# A helical minibinder on the strands of a CooT family protein

The surface this binder covered was a largely hydrophobic stretch of strands and loops, edged with polar and charged side chains. It belonged to a CooT family nickel-binding protein from a Candidatus Bathyarchaeota archaeon, and the 82-residue binder met it with its first two helices.

Target sequence: MCLLKVYVEEDAGRRLVARDIVFISKEGESIKLKGIEFEEKTLMNVDVFSIDALNSVLILKKRNES

Starting binder: DESSERLRRIKKLVAIILALMIMNGIDEEKEFEKLFEKVLKSRSKEDIRKFIRFLRKIEEKFDDPLAKELFRELISLLEEML

Structure prediction before any mutation:
């Protein structure tokens, strides 16, 4: 069992942006990620798109302008 | 060892459940993080029981049986620490 990997969905495929994530929070239009060593990463203008619990994969997707 | 593996499974489930909470518009992830951090730091039975009570409350907001199973698995692992 692996800790959570986080990708951003892009036109050419998925880009790995973080791994070993334990904490996830939404702050406005941003997603904040926090790892096991308390490292933080904030991704702007993204939403949670899907979660694969079996493979421990989170997919984020850029918010569309609308 | 078995205690390390249990903690690793707990951390995995925590991340998945937080993602599900965000997807379902349940904006309690900061309180979730606060309570789980206390469990990690203190390992006290009081903090573990408080976190379990919180998890049961959040689980009630989900209708999806698969999501509920993840909550129950996390609670079961935490109960092994009591």
């Amino acid at each position: 069992m692996c800790l959570l990997k986080v990708y951003v969905e892009e036109d050419a495929g998925r880009r790995l942006v973080a791994r070993d994530i334990v904490f996830i929070s939404k702050e406005g239009e941003s997603i904040k990620l926090k790892g096991i060593e308390f490292e933080e990463k904030t991704l702007m203008n993204v939403d949670v798109f899907s979660i694969d619990a079996l493979n421990s994969v989170l997919i984020l997707k850029k918010r569309n302008e609308s | 060892d078995e205690s390390s593996e249990r903690l690793r499974r707990i951390k995995k489930l925590v991340a998945i459940i937080l993602a599900l909470m965000i997807m379902n518009g349940i904006d309690e992830e900061k309180e979730f993080e606060k309570l789980f951090e206390k469990v990690l730091k203190s390992r006290s039975k009081e903090d573990i029981r408080k976190f379990i009570r919180f998890l049961r409350k959040i689980e009630e907001k989900f209708d999806d049986p698969l999501a509920k199973e993840l909550f129950r698995e996390l609670i079961s692992l935490l109960e092994e620490m009591l």

All structures and binding outcomes here were computed, and none was checked by experiment. Each mutant was built on the best design so far, called the parent, and compared with it.

## The patch around target Val22 and Phe23

The first mutation, K11M, replaced a helix 1 lysine that rested on target Val22. Predicted binding with K11M improved, making this the parent. Met11 kept Val22 and also reached target Leu3 and Ile36, probably because a flexible, uncharged chain suited this greasy patch.

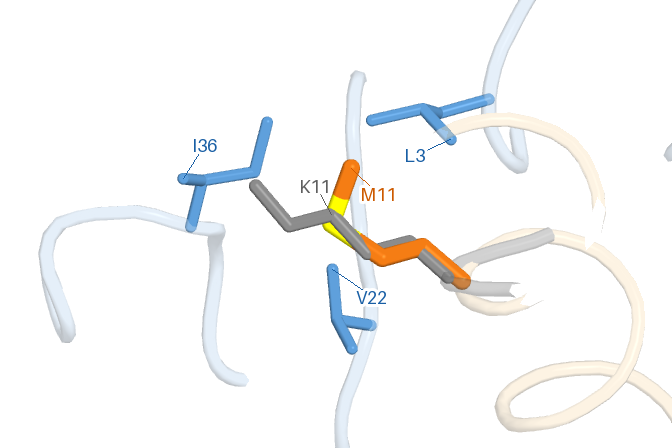
K11M beside target Leu3, Val22 and Ile36, with the old side chain gray, the new one orange and target residues blue. Throughout, dashed lines are the polar contacts of just the one model drawn; some don't hold up in repeat predictions, and the text doesn't count them.

E5L changed a glutamate that grazed target Met1, and M11P replaced the methionine just installed. Once both were introduced, the design became a weaker binder in the model. Leu5 found no lasting contact and Pro11 retained only Val22. Proline may also have strained the helix, though neither mutation was tested alone.

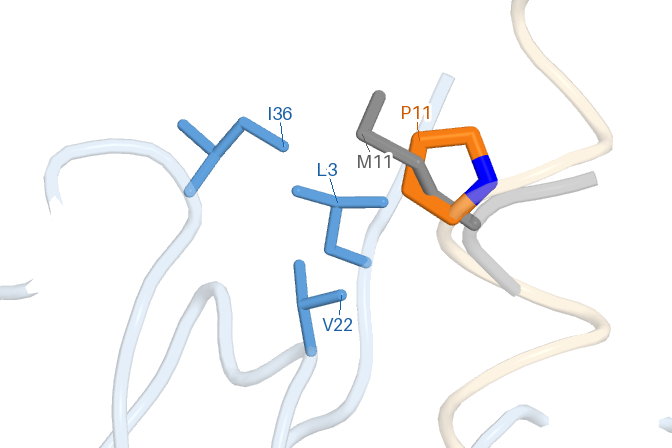
M11P with target Leu3, Val22 and Ile36.

L40V shortened a helix 2 leucine that only brushed target Phe23. The result was a predicted decline in binding. Val40 had no steady hold on the target, and its beta-branched shape may have supported the helix less well.

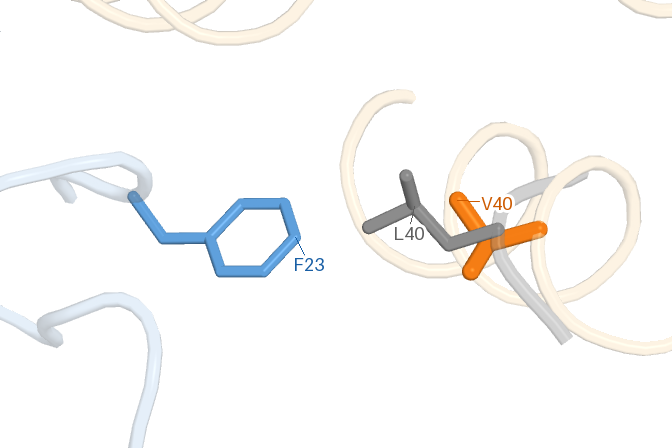
L40V near target Phe23.

## Helix 1 along the target's strands and loops

M23Y replaced a methionine lying against target Val48. Modelled binding with M23Y improved, and the mutation was kept. Tyr23 covered target Val48 and Ile51, while binder Ala19 gained target Leu58. The broad ring plausibly filled this hydrophobic area better, despite binder Lys12 losing its hydrogen bond to target Ser56.

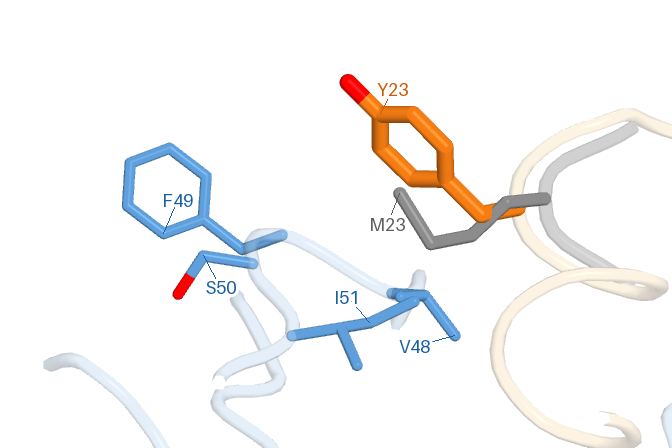
M23Y with target Val48, Phe49, Ser50 and Ile51.

Lys12, now only skimming target Cys2, Leu3, Ala53, Leu54 and Ser56, was changed next by K12F. With that in place, the design was predicted to bind more weakly. Phe12 settled on Ala53 and Ser56, but binder Arg8 lost target Met1 and Tyr23 lost Ile51. A rigid ring may have nudged the helix out of position.

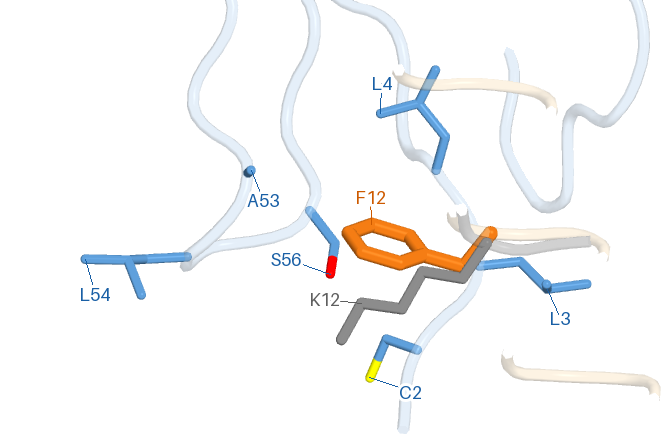
K12F among target Cys2, Leu3, Leu4, Ala53, Leu54 and Ser56.

V14I and I22H came together. Val14 had lightly touched target Val22, while Ile22 nestled among target Ile24, Ser25, Lys26 and Val48. What followed was a steep predicted decline, with no reliable docked structure. Histidine may have fitted that niche poorly, but the extra bulk at 14 could also have contributed.

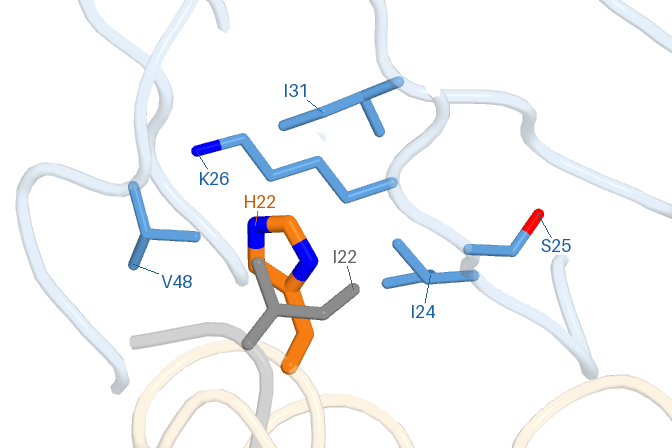
I22H with target Ile24, Ser25, Lys26, Ile31 and Val48.

K12R revisited the loosely engaged lysine, alongside E46R at a helix 3 position with no regular target contact. Computed binding with the pair improved, and both entered the parent. Arg12 lay against target Met1 and Ser56 and hydrogen-bonded to Ser56 and the Ala53 backbone, although binder Ile16 lost target Ile51. Arg46 stayed off the interface. The new bonds made Arg12 the likelier contributor, but its effect was not isolated.

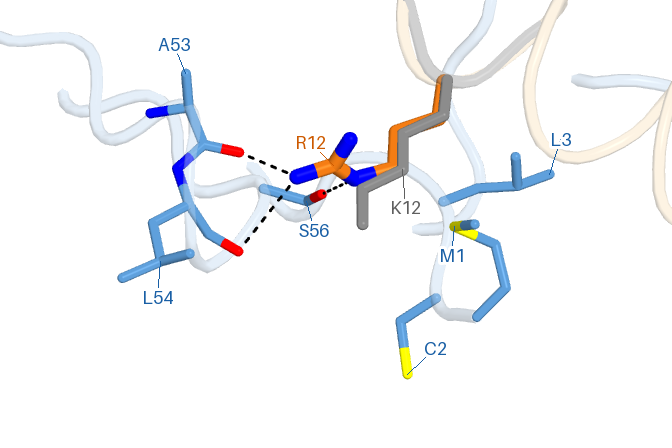
K12R with target Met1, Cys2, Leu3, Ala53, Leu54 and Ser56.

## The strand from target Phe23 to Glu27

E29M replaced a helix 2 glutamate that sat on target Ser25 and hydrogen-bonded to the backbone of target Lys26. Once it was introduced, the design became a weaker predicted binder. Met29 still touched Ser25 but lacked the hydrogen bond, the likely cost, and binder Lys30 stopped packing against target Glu27.

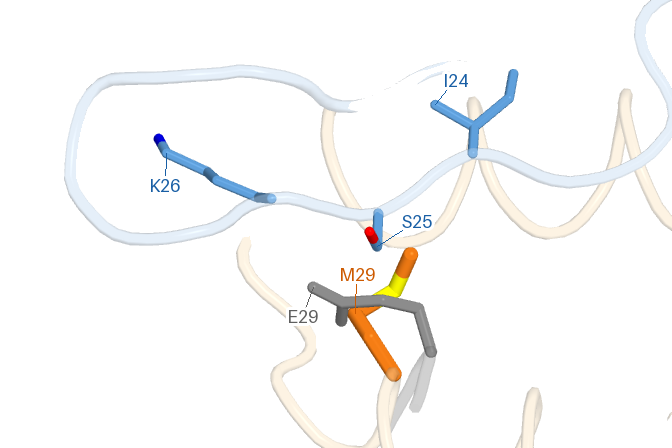
E29M beside target Ile24, Ser25 and Lys26.

The same E29M was then paired with K50R, at a helix 3 lysine away from the interface. This brought a decline in modelled binding. Met29 merely grazed target Ile24 and Ser25, Lys30 again lost its packing, and Arg50 made no stable contact. A new contact between binder Leu70 and target Ala53 apparently did not compensate.

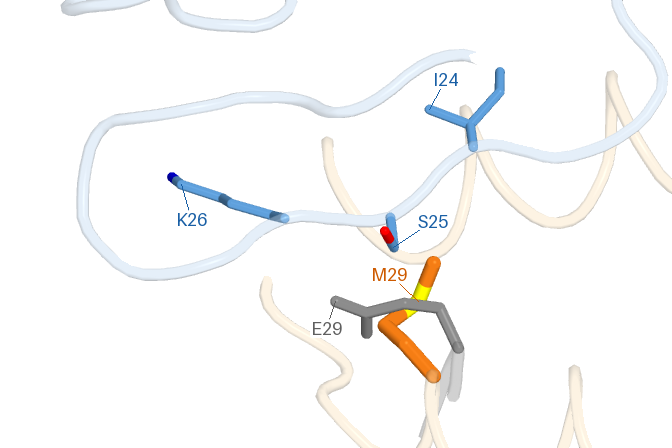
E29M, from the mutant also carrying K50R, with target Ile24, Ser25 and Lys26.

Next, E29M was combined with L18D, which replaced a leucine resting on target Phe23. Predicted binding with these two worsened sharply. Asp18 shifted to target Ile24 and bonded to its backbone, Met29 touched Lys26, and binder Glu33 lost its salt bridge to target Lys34. The drop exceeded that for E29M alone, suggesting that leucine's cover over Phe23 mattered.

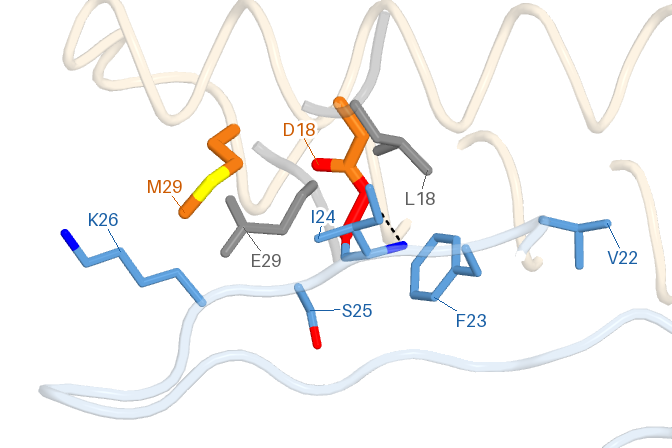
L18D and E29M with target Val22, Phe23, Ile24, Ser25 and Lys26.

M11W and K30D altered the methionine on target Val22 and Ile36 and the lysine salt-bridged to target Glu27. With both introduced, the design became a far weaker binder in the model. Trp11 touched target Val22, Phe23 and Phe38 but left Ile36, while Asp30 only brushed Ser25. An oversized ring, an acid near Glu27, or both could have been responsible.

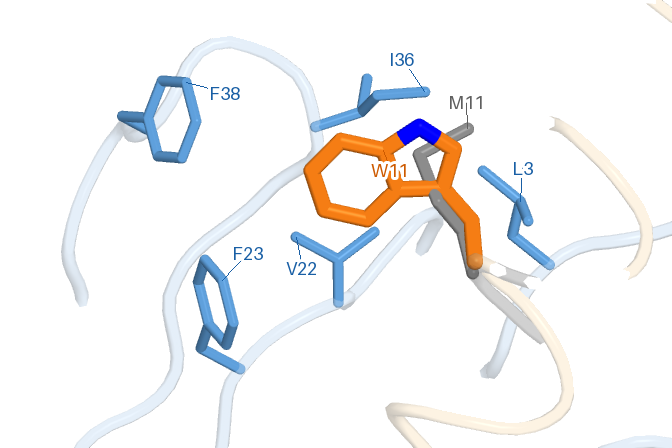
M11W with target Leu3, Val22, Phe23, Ile36 and Phe38.

L18D was then made alone, again removing the leucine from target Phe23. It gave a large predicted decline, and the complex could not be modelled convincingly. So this mutation sufficed for a severe loss, presumably by putting a charge against an aromatic surface.

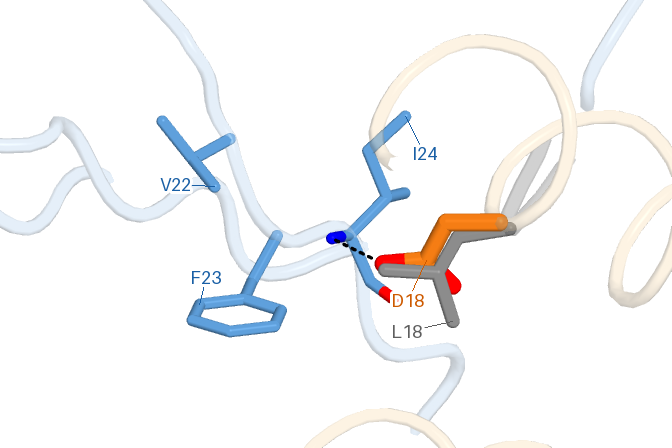
L18D beside target Val22, Phe23 and Ile24.

E29K reversed the charge of the glutamate bonded to the target's Lys26 backbone. Computed binding with E29K worsened greatly, leaving no trustworthy placement. Like methionine, lysine could not replace a carboxylate as an acceptor, and it may also have been repelled by Lys26.

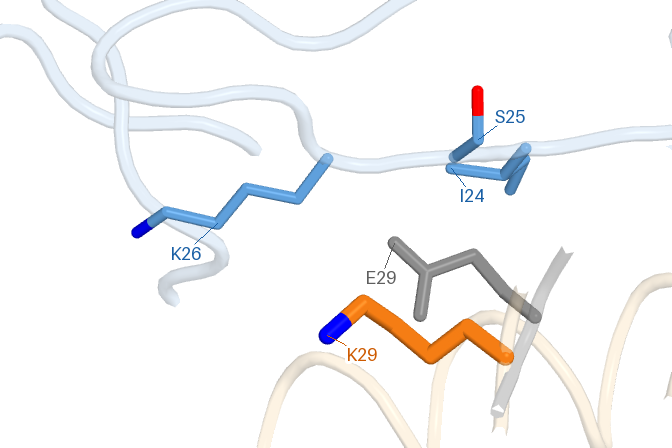
E29K near target Ile24, Ser25 and Lys26.

## Across the central face and its borders

R12H replaced the arginine that touched target Met1 and bonded to Ser56 and the Ala53 backbone. Once it was introduced, the design was expected to bind much more weakly. His12 kept Met1 and the Ser56 bond but missed Ala53, while binder Ile16 regained target Ile51. Shorter reach may have mattered, though these modest changes hardly explained so large a drop.

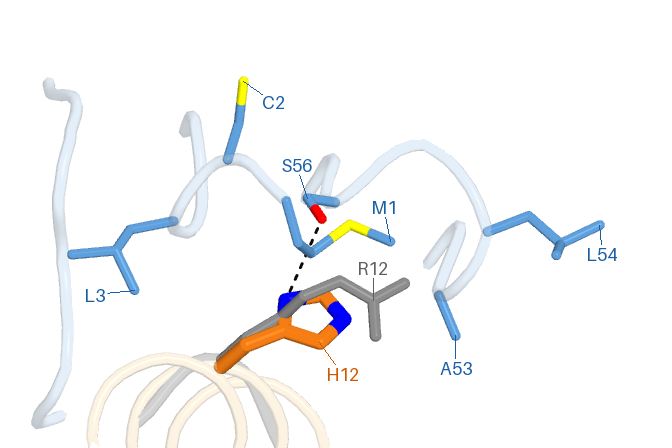
R12H with target Met1, Cys2, Leu3, Ala53, Leu54 and Ser56.

V14Y enlarged the valine just within reach of target Val22. The result was a major decline in predicted binding, and no dependable docking emerged. There was probably too little room for a ring there.

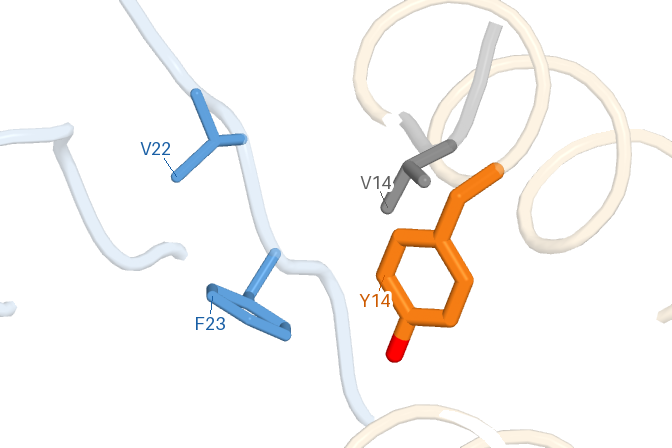
V14Y beside target Val22 and Phe23.

F36M replaced a helix 2 phenylalanine lying on target Phe23. Modelled binding with F36M worsened markedly. Met36 still touched Phe23, and binder Val14 now did too, so lost contacts were not the explanation. A rigid aromatic ring may simply have packed better.

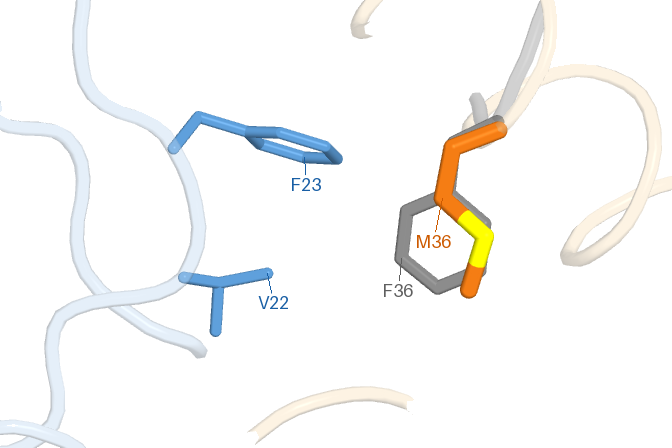
F36M with target Val22 and Phe23.

L20Y changed a leucine resting on target Ile51. With it introduced, the design was predicted to be neither appreciably tighter nor weaker, and the parent was retained. Tyr20 kept Ile51, suggesting room for a larger residue, while binder Lys30 lost its packing on target Glu27.

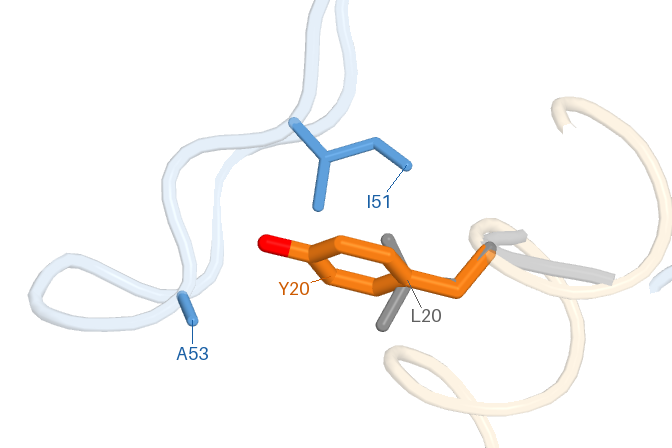
L20Y near target Ile51 and Ala53.

M11E swapped the methionine on target Val22 and Ile36 for an acid. This produced a steep fall in computed binding, with no credible bound arrangement. A carboxylate was probably costly to bury in that hydrophobic patch.

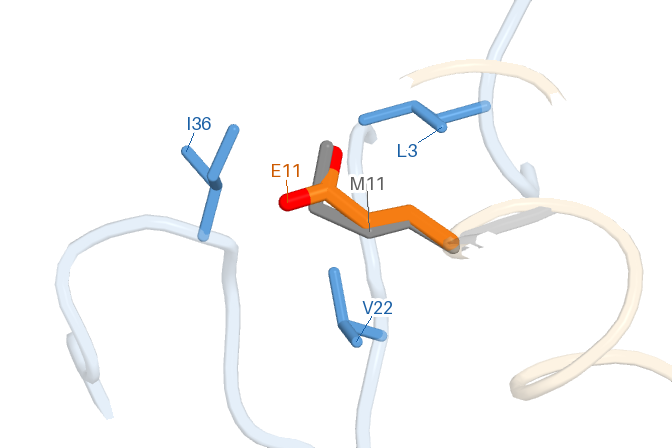
M11E, laid onto the parent's pose, with target Leu3, Val22 and Ile36.

## What this target wanted from a binder

The best design carried K11M, K12R, M23Y and E46R. It had a confidently modelled interface and was predicted to bind far better than the start.

Final binder: DESSERLRRIMRLVAIILALMIYNGIDEEKEFEKLFEKVLKSRSKRDIRKFIRFLRKIEEKFDDPLAKELFRELISLLEEML

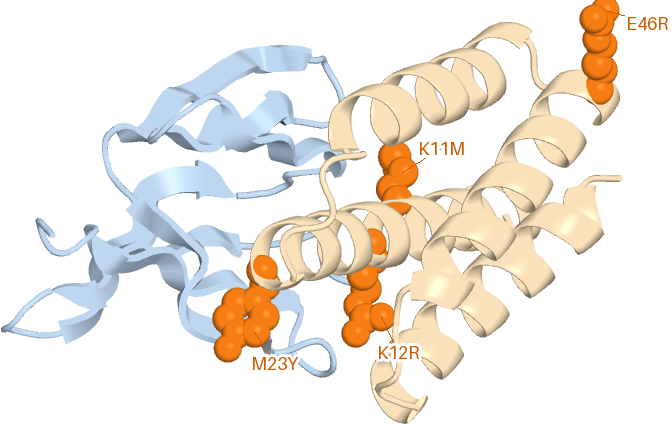
The whole final complex, with the target pale blue, the binder pale orange and side chains that differ from the start as orange spheres.

The predictions favored a hydrophobic center. On the binder, that meant flexible Met11 on target Val22 and Ile36, Leu18 and aromatic Phe36 on target Phe23, and Tyr23 across target Val48 and Ile51. Small Val14, Ile22 and Leu40 were best left alone, though position 22 was never changed by itself. Position 20 accepted leucine or tyrosine.

At the borders, the predictions favored well-matched polar groups: Arg12 reaching target Ser56 and the Ala53 backbone, and Glu29 bonding to the target's Lys26 backbone. The model also paired binder Lys30 with target Glu27, and binder Glu33 and Glu37 with target Lys34, but none of these was tested individually.

The changes to avoid, by these predictions, were acids at binder positions 11 and 18, phenylalanine or histidine at 12, tyrosine at 14, methionine at 36, and loss of the carboxylate at 29.